Q: The target is SH3 domain-binding glutamic acid-rich-like protein, from birds (Neognathae): MVIRVFVASSSGSVAIKKRQQDVVRFLEANRIEFEEVDITMSEEKRQWMYKNIPEDRQPAQGNPLPPQIFSDDRYCGDYDGFFESKESNTVFSFLGLKPTLTSKESEP

The starting binder is an antibody Fv: VH: QVQLVQSGAEVKKPGASVKVSCKAFGYTFTSHDMHWVRQAPGQGLEWVGWIIIGLNIFRYAQKFQGRVTMTRDTSISTAYMELSRLRSDDTAVYYCARIRSYDSDALDSWGQGTMVTVSS VL: DIQMTQSPSSVSASVGDRVTIACQASQYISSYLNWYQQRPGKAPQLLIYKASTLHSGVPSRFSGSGSGTDFTLTINSLQPEDFATYYCQQEWGLSFTFGGGTKLEIK

Computed backbone of the complex, before any changes:
């Protein structure tokens, strides 16, 4: 299982850059294995991201804002969902990671 | 030199739509986000929304949600703002403006403005 | 949305005066605040970005200061061309907001 964070590395928006950094820094600090997927220069990666967000979670107009978070091909959520999961201490559930912290058994 | 050239003034009736264009010159169009800002006569500046040109990602001020659409045509370096279901308080000058750099969202280049008059 | 409150809404001053204009954000915005000048009948022009950095070509009589929620634009030794309306604007949030403006009038 691979956590994928879709980002736009060349976005002009300061707010988007800060949100992307907040997600990445949290995953790194918690030693959660993940992959950054940069959509800035890849139409293929952008289209995959747009298509694989469930229809009922798509924005009403335009394309979804980065960052967007997936567990393999399953959509976890956007920054607001991630932030809310941090506030409610449910980030592992948000990511689809087992809270069974039998993590002592599977230390990377 | 960076230049943003907007379409001409429009007079519309309530309930109609208007589409304002903004053609960019002198820089790589897809490398800078574009904002739309309006100003009613005698009033201050009001942010309408932005579009990330290269990604076609946009965000609108809550006040305009459901009535505004921002698009672009990268083949002719032109951004568009369409406002529907016009009412008299939409009478304003509409500006396009681009961000300074990907490190700064300050609006360093502005179009000349497009006067949109909505009269009953 | 982040509300931006400018004060005063207008000020009368003479050529040579020093004028300060305040801008307050409804929440922490670090130094992500910009200042614009708008002369009558013209599009706004960028003066200062990131609270205190002068945009290219802006005279040194303009200066900006502040961080967090409280910001100030100062104009030293006013010139005739400085009589205009000044706006602050935050770029911290996904949605931008402008202050209500401060009209600087000749006394």
């Amino acid at each position: 299982m691979v956590i994928r964070v879709f980002v736009a590395s060349s976005s002009g928006s300061v707010a988007i850059k800060k949100r992307q950094q907040d997600v990445v820094r949290f995953l790194e600090a918690n030693r959660i294995e993940f992959e950054e997927v940069d959509i800035t220069m890849s139409e293929e990666k952008r289209q995959w991201m747009y298509k694989n967000i469930p229809e009922d979670r798509q924005p009403a107009q335009g394309n979804p804002l980065p960052p967007q978070i997936f567990s393999d091909d399953r959509y976890c959520g956007d920054y607001d969902g991630f932030f809310e999961s941090k506030e409610s201490n449910t980030v592992f559930s948000f990511l689809g990671l087992k809270p069974t912290l039998t993590s002592k058994e599977s230390e990377p | 030199q960076v230049q943003l050239v907007q379409s001409g003034a429009e007079v519309k009736k309530p309930g109609a739509s208007v589409k304002v264009s903004c053609k960019a010159f002198g820089y790589t169009f897809t490398s800078h986000d574009m904002h739309w800002v309006r100003q009613a006569p005698g009033q201050g500046l009001e942010w309408v929304g932005w579009i990330i040109i290269g990604l076609n990602i946009f965000r609108y001020a809550q006040k305009f949600q459901g009535r505004v659409t921002m698009t672009r045509d990268t083949s002719i370096s032109t951004a568009y703002m369409e406002l529907s279901r016009l009412r008299s308080d939409d009478t304003a000058v509409y500006y396009c403006a681009r961000i300074r750099s990907y490190d700064s969202d300050a609006l360093d280049s502005w179009g000349q403005g497009t006067m949109v008059t909505v009269s009953s | 949305d982040i509300q931006m409150t400018q004060s005063p809404s207008s000020v009368s001053a003479s050529v040579g005066d020093r004028v300060t204009i305040a801008c307050q954000a409804s929440q922490y915005i670090s130094s992500y605040l910009n200042w614009y000048q708008q002369r009558p009948g013209k599009a706004p022009q960028l003066l200062i970005y990131k609270a205190s950095t002068l945009h290219s070509g802006v005279p040194s009589r303009f200066s900006g200061s502040g961080s967090g929620t409280d910001f100030t634009l100062t104009i030293n030794s006013l010139q005739p061309e400085d009589f205009a309306t000044y706006y602050c604007q935050q770029e911290w949030g996904l949605s931008f907001t402008f202050g209500g403006g401060t009209k600087l009038e000749i006394k």

Where do they meet?

A: The site covers the target's Ala8 to Ser13 loop, the following helix from Val14 to Arg19, a patch around Ile39, Thr40, Arg46 and Tyr50, and the Gln61 to Pro66 loop. Binder residues carry H: or L: for the heavy or light chain, each numbered sequentially, while target residues have no prefix. All structures here are computed models, and all binding outcomes are predictions rather than measurements. Each variant is compared with the template, the best design so far.

Q: What does H:p.Asp105Gly do in CDR-H3?

A: It is predicted to strengthen binding greatly, and becomes the template. The aspartate lies against Ser13 and hydrogen-bonds to the Val14 backbone, whereas glycine only grazes Gly12. Lost contacts cannot explain a gain, but crowding or burying a charge beside this loop may cost more than they repay.

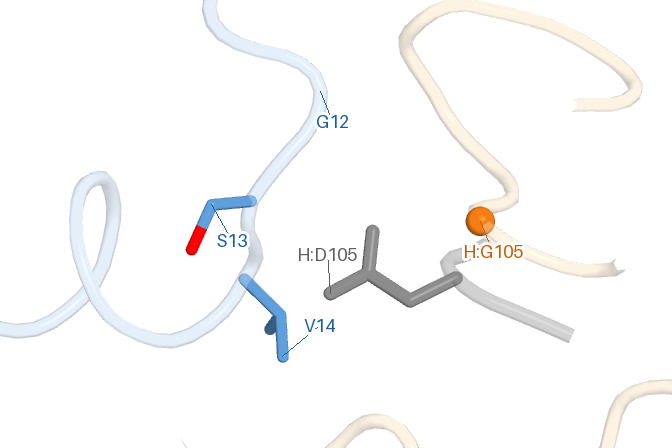
H:p.Asp105Gly, with the old side chain gray, the new residue orange and target Gly12, Ser13 and Val14 blue. The close-ups each come from a single predicted structure, whose polar contacts are dashed; the text counts only contacts that most of the models share.

Q: How about H:p.Leu55Phe/L:p.Tyr32Ile?

A: The pair is predicted to weaken binding, so it is dropped. In CDR-H2, phenylalanine adds contact with Ala8, while backbone hydrogen bonds to Arg46 and Tyr50 give way to one with Asn63. In CDR-L1, isoleucine loses most of the tyrosine's contact with Val14. Either could be responsible.

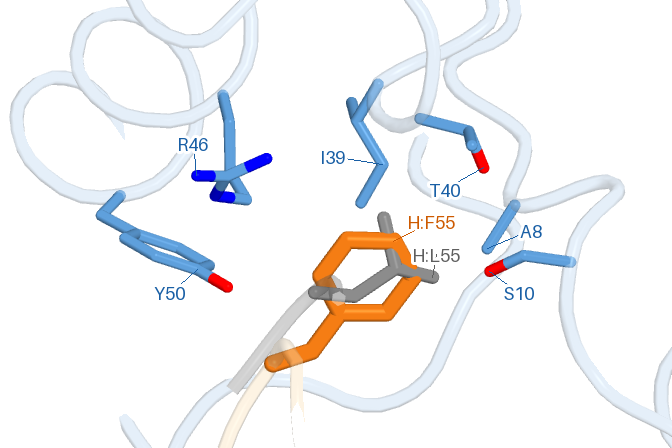
H:p.Leu55Phe among target Ala8, Ile39, Thr40, Arg46 and Tyr50.

Q: And H:p.Gly54Val/H:p.Tyr102Pro?

A: Together they are predicted to strengthen binding, and both join the template. H:Val54 in CDR-H2 only skims Thr40 and Arg46. H:Tyr102 rests on Ser10 and bonds to Lys17, whereas proline makes backbone hydrogen bonds with Ser11 and Gly12. H:Asp103 gains a hydrogen bond and salt bridge to Lys17, and H:Gly105 a backbone bond with Gly12. Proline may stiffen CDR-H3 in a matching shape, though its share cannot be separated from valine's.

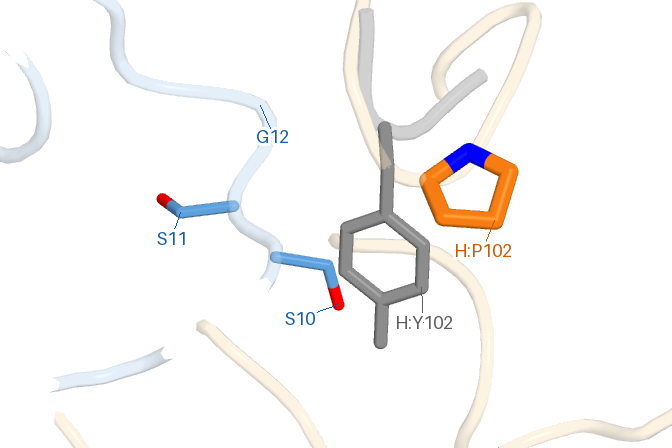
H:p.Tyr102Pro beside target Ser10, Ser11 and Gly12.

Q: What follows from H:p.Phe58Ile in CDR-H2?

A: Binding is predicted to strengthen, and the change is kept. Phenylalanine sits against Gly62, while isoleucine only brushes Gly62 and Gln61. However, framework H:Tyr60 now packs against Gln61 and hydrogen-bonds to it, and H:Ile57 reaches Pro66. The smaller side chain seems to let its neighbors settle.

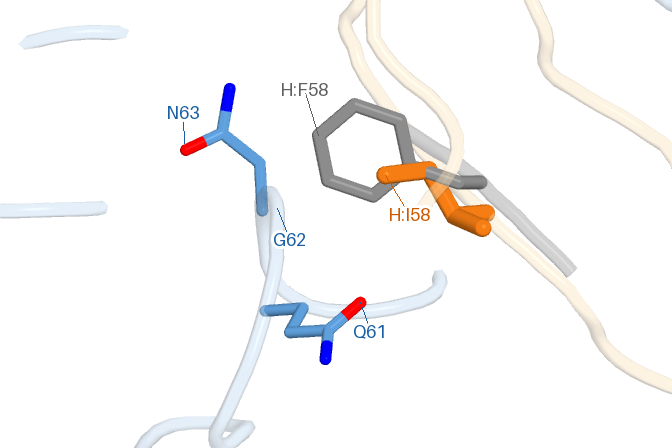
H:p.Phe58Ile beside target Gln61, Gly62 and Asn63.

Q: What about L:p.Tyr32Lys/L:p.Phe96Tyr?

A: This variant is predicted to weaken binding and is set aside. Lysine still lies against Val14, but offers that hydrophobic residue a flexible, charged partner in place of a ring. In CDR-L3, position 96 loses its faint contact with Gly12. This pair alone cannot show which matters.

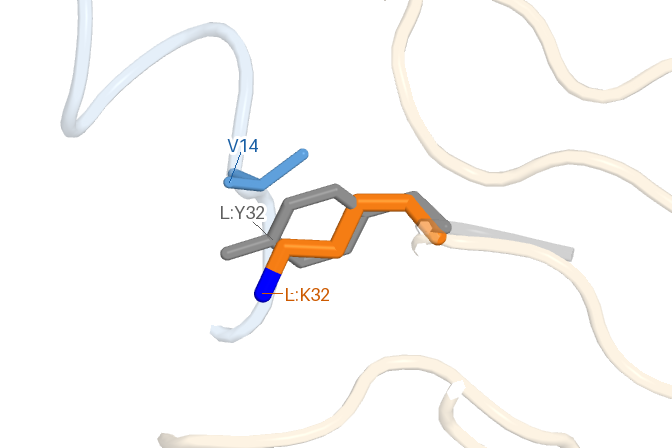
L:p.Tyr32Lys next to target Val14.

Q: How does L:p.Gly93Thr fare?

A: Predicted binding is about the same, so the template keeps glycine. Both residues merely brush Ala15, suggesting that this CDR-L3 position has room for a small side chain but little for it to grip.

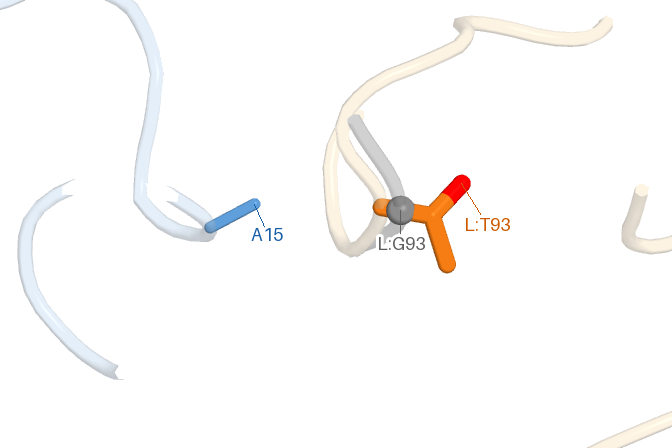
L:p.Gly93Thr next to target Ala15.

Q: And H:p.Asn56Asp/H:p.Gly105Glu?

A: They are predicted to weaken binding, and neither is kept. Position 56 in CDR-H2 retains its backbone bond with Asn63. Glutamate presses against Gly12 and Ser13 and hydrogen-bonds to their backbones, but H:Pro102 loses its bond with Ser11. The new contacts may not repay the cost of fitting a charged side chain there.

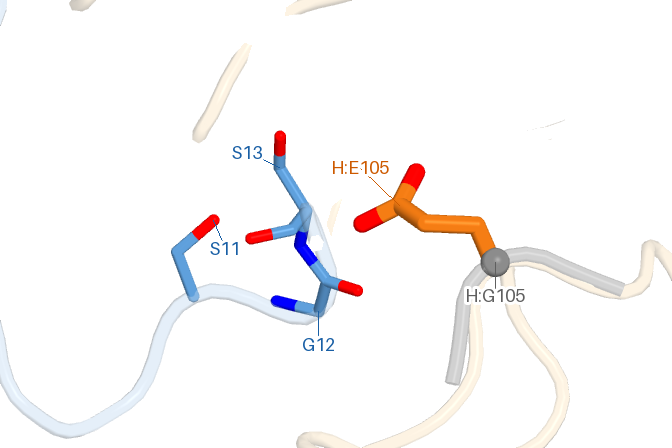
H:p.Gly105Glu beside target Ser11, Gly12 and Ser13.

Q: What happens with H:p.Ile58Tyr?

A: Tyrosine is predicted to weaken binding, so isoleucine stays. The new residue turns light contact with Gln61 and Gly62 into packing and hydrogen bonds to their backbones, yet H:Tyr60 loses its hold on Gln61. As with phenylalanine, a ring here appears to compete with a useful neighbor.

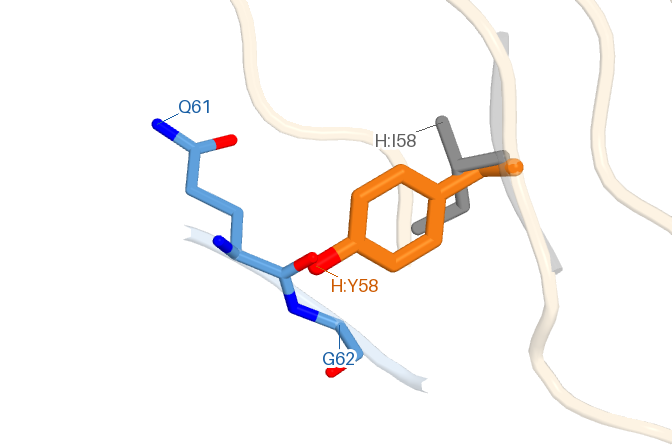
H:p.Ile58Tyr beside target Gln61 and Gly62.

Q: What does L:p.Phe96Ile do?

A: It leaves predicted binding essentially level and is not adopted. Phenylalanine scarcely reaches Gly12 and isoleucine has no lasting target contact, so there seems little to lose.

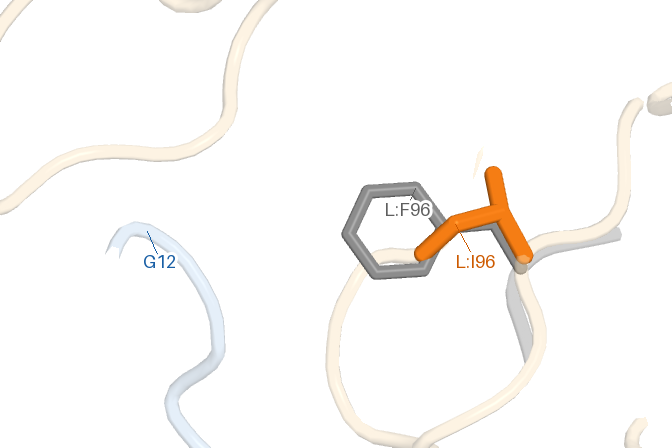
L:p.Phe96Ile with target Gly12.

Q: And L:p.Glu91Pro, in the same loop?

A: That change is predicted to weaken binding, and the template stands. Glutamate only skirts Gly12 and Val14, and proline only Val14. Elsewhere, H:Pro102 loses its backbone bonds with Ser11 and Gly12, although L:Trp92 gains contact with Val14 and H:Ile57 with Pro64. Proline may reshape CDR-L3 and disturb the adjacent CDR-H3.

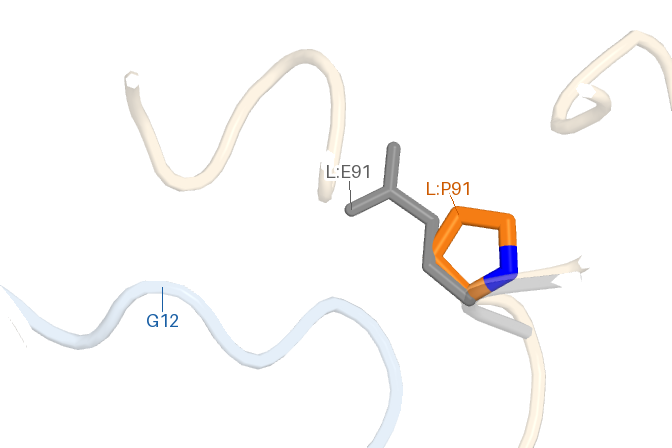
L:p.Glu91Pro with target Gly12.

Q: What about L:p.Phe96Tyr by itself?

A: No real shift in binding is predicted, and phenylalanine remains. Either ring just grazes Gly12. This points to lysine at L:32 as the likely liability in the earlier pair.

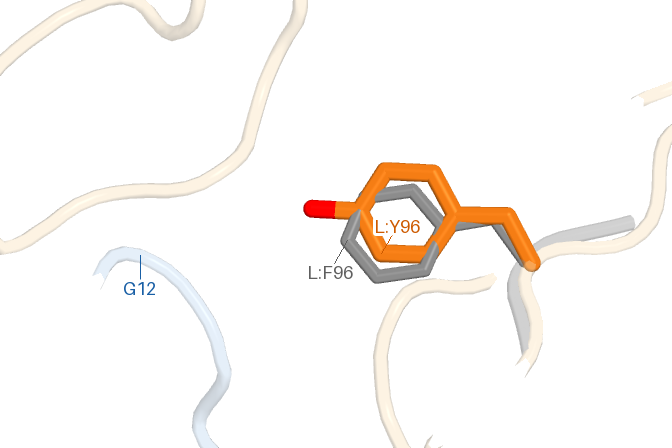
L:p.Phe96Tyr with target Gly12.

Q: How does H:p.Ile52Val/H:p.Ile99Val turn out?

A: Trimming both is predicted to weaken binding, so both isoleucines stay. Position 52 in CDR-H2 remains near Ser11 but loses its light touch on Ile16, while position 99 in CDR-H3 still skims Gly12. H:Pro102 trades its bonds with Ser11 and Gly12 for one to Lys17. One or both isoleucines may brace the loops.

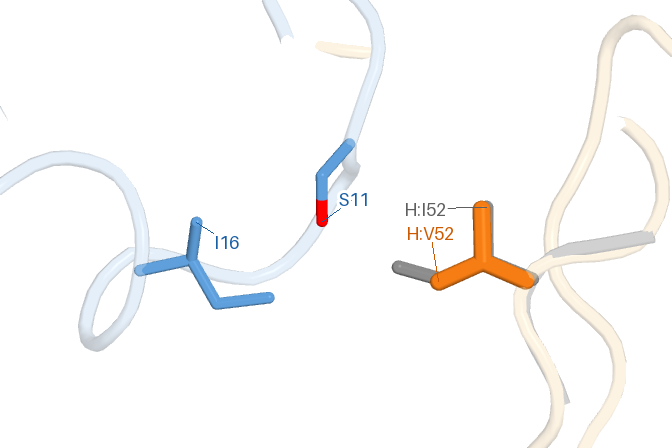
H:p.Ile52Val with target Ser11 and Ile16.

Q: What comes of H:p.Ile57Phe in CDR-H2?

A: Binding is predicted to weaken, and the change is discarded. Phenylalanine keeps isoleucine's contacts with Asn63, Leu65 and Pro66 and adds Pro64, but L:Leu94 comes away from Leu65. The ring may crowd a surface that both chains share.

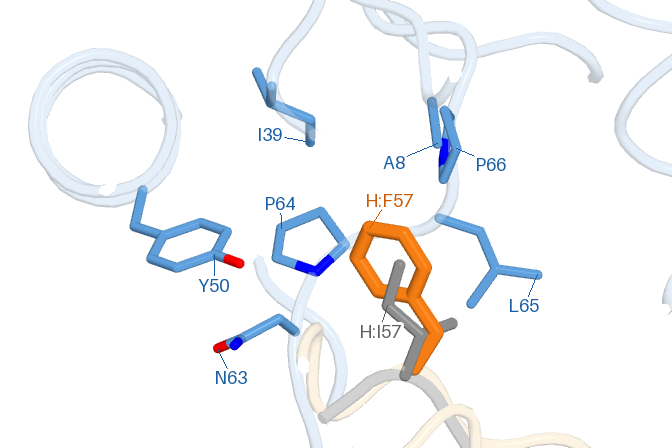
H:p.Ile57Phe along target Asn63, Pro64, Leu65 and Pro66.

Q: And H:p.Asp103Asn/H:p.Gly105Asp?

A: This pair is predicted to weaken binding sharply and is rejected. Position 103 loses its backbone hydrogen bond to Lys17, along with the charge that complements that lysine. Aspartate at 105 replaces the Gly12 backbone bond with glancing contacts, and H:Pro102 lets go of Ser11. Since this reverses the earlier favorable glycine change, position 105 probably contributes, though 103 may too.

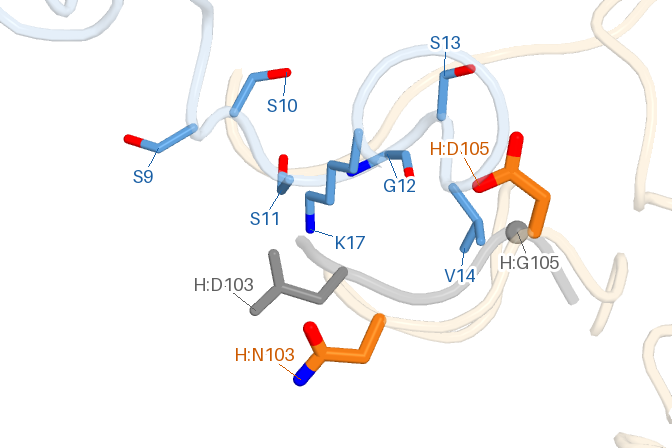
H:p.Asp103Asn/H:p.Gly105Asp beside target Ser9 through Val14 and Lys17.

Q: What about H:p.Gly105Ile/L:p.Leu94Ile?

A: These are predicted to weaken binding greatly, leaving the template as it is. H:Ile105 leans on Gly12 instead of bonding to its backbone, and H:Pro102 loses its bonds with Ser11 and Gly12. In CDR-L3, leucine spans Ala15, Arg19 and Leu65, whereas isoleucine holds only Ala15. Both uncharged bulk at H:105 and altered branching at L:94 are plausible causes.

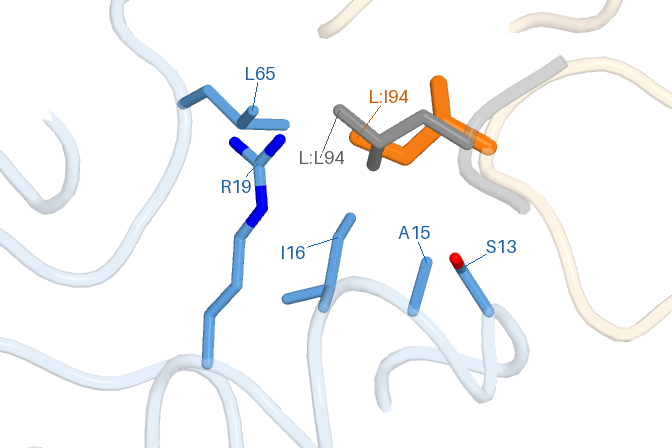
L:p.Leu94Ile among target Ala15, Ile16, Arg19 and Leu65.

Q: How does H:p.Ile99Leu/L:p.Gly93Asn compare?

A: It is predicted to weaken binding and is not carried forward. Leucine sits more firmly on Gly12, while asparagine, like glycine, hardly meets Ala15. H:Pro102 loses its Ser11 bond and gains one to Lys17. CDR-H3 may be shifting, but neither change is isolated.

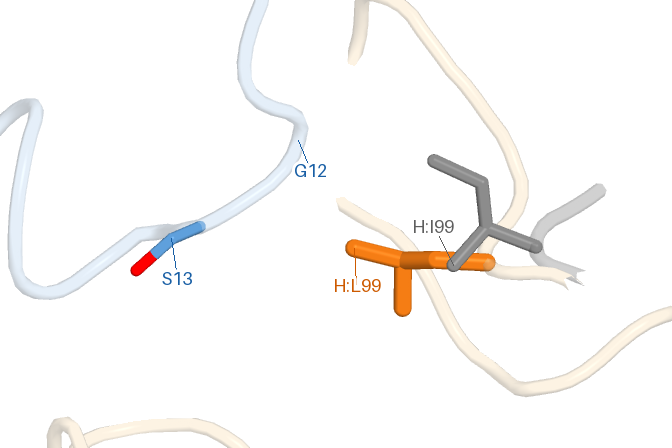
H:p.Ile99Leu beside target Gly12 and Ser13.

Q: And H:p.Asn56Asp alone?

A: Predicted binding holds steady, and asparagine stays. The bond with Asn63 runs between backbones, so either side chain can support it. That makes glutamate at H:105 the likely cause of the earlier pair's decline.

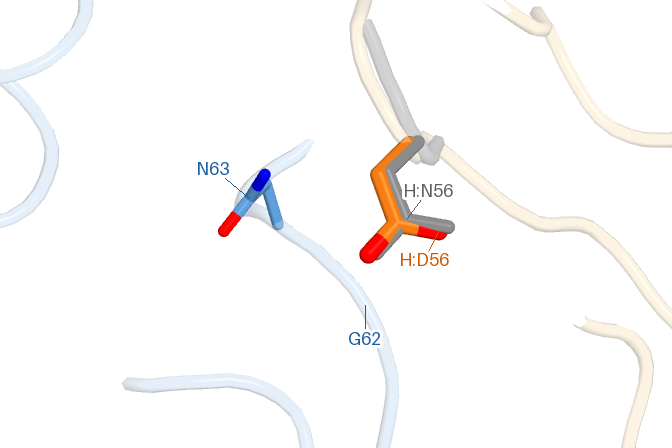
H:p.Asn56Asp beside target Gly62 and Asn63.

Q: What does H:p.Ile57Tyr do?

A: It is predicted to weaken binding, so isoleucine is retained. Tyrosine keeps Leu65 but gives up Asn63 and Pro66. H:Trp50 and H:Leu55 gain contacts, yet L:Trp92 loses its hydrogen bond to Lys18 and L:Leu94 its contact with Arg19. Both rings tried here seem to unsettle the light chain's grip.

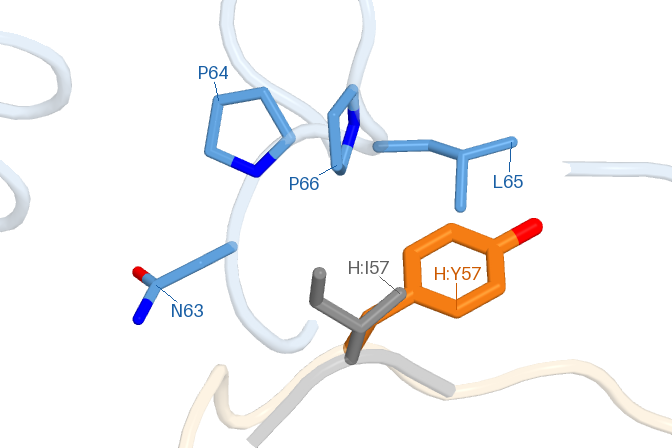
H:p.Ile57Tyr along target Asn63, Pro64, Leu65 and Pro66.

Q: Which design comes out best overall?

A: The one carrying H:p.Gly54Val/H:p.Phe58Ile/H:p.Tyr102Pro/H:p.Asp105Gly. It is predicted to bind far more strongly than the start, and its interface is modeled with confidence.

Its sequence is: VH: QVQLVQSGAEVKKPGASVKVSCKAFGYTFTSHDMHWVRQAPGQGLEWVGWIIIVLNIIRYAQKFQGRVTMTRDTSISTAYMELSRLRSDDTAVYYCARIRSPDSGALDSWGQGTMVTVSS VL: DIQMTQSPSSVSASVGDRVTIACQASQYISSYLNWYQQRPGKAPQLLIYKASTLHSGVPSRFSGSGSGTDFTLTINSLQPEDFATYYCQQEWGLSFTFGGGTKLEIK

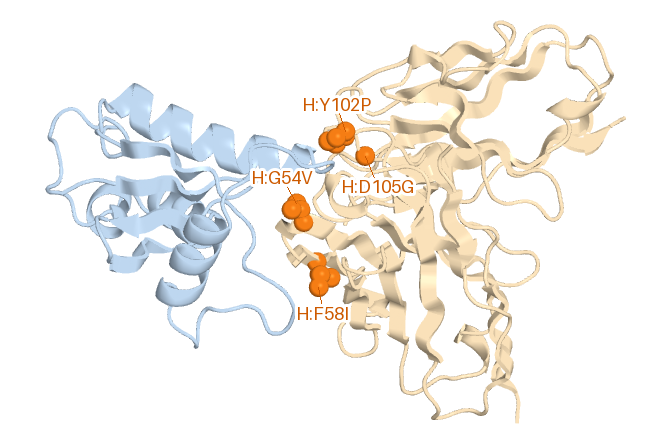
The whole final complex, with the target pale blue, the binder pale orange and side chains that differ from the start as orange spheres.

Q: So what does this target want from a binder?

A: At the Ser10 to Gly12 loop, the predictions favor close backbone pairing, supplied by H:Gly105 and H:Pro102, although the proline is only assessed together with H:Val54. Nearby, H:Asp33 bonds to Gly12 and H:Asp103 to Lys17.

Along the helix, the favored design uses aromatic and aliphatic side chains: L:Tyr32 on Val14, H:Trp50 on Ile16, L:Trp92 on Lys18, and L:Leu94 bridging Ala15 and Arg19 to Leu65. H:Leu55 covers Ile39 and Arg46. At the Gln61 to Pro66 loop, the predictions prefer isoleucine at H:57 and H:58, leaving Gln61 to H:Tyr60. Positions H:56, L:93 and L:96 tolerate the single changes tried.

The predictions argue against charge or bulk at H:105, rings at H:57 and H:58, proline at L:91 and probably lysine at L:32. Extra contacts at one residue tend to bring no predicted benefit when its neighbors lose theirs.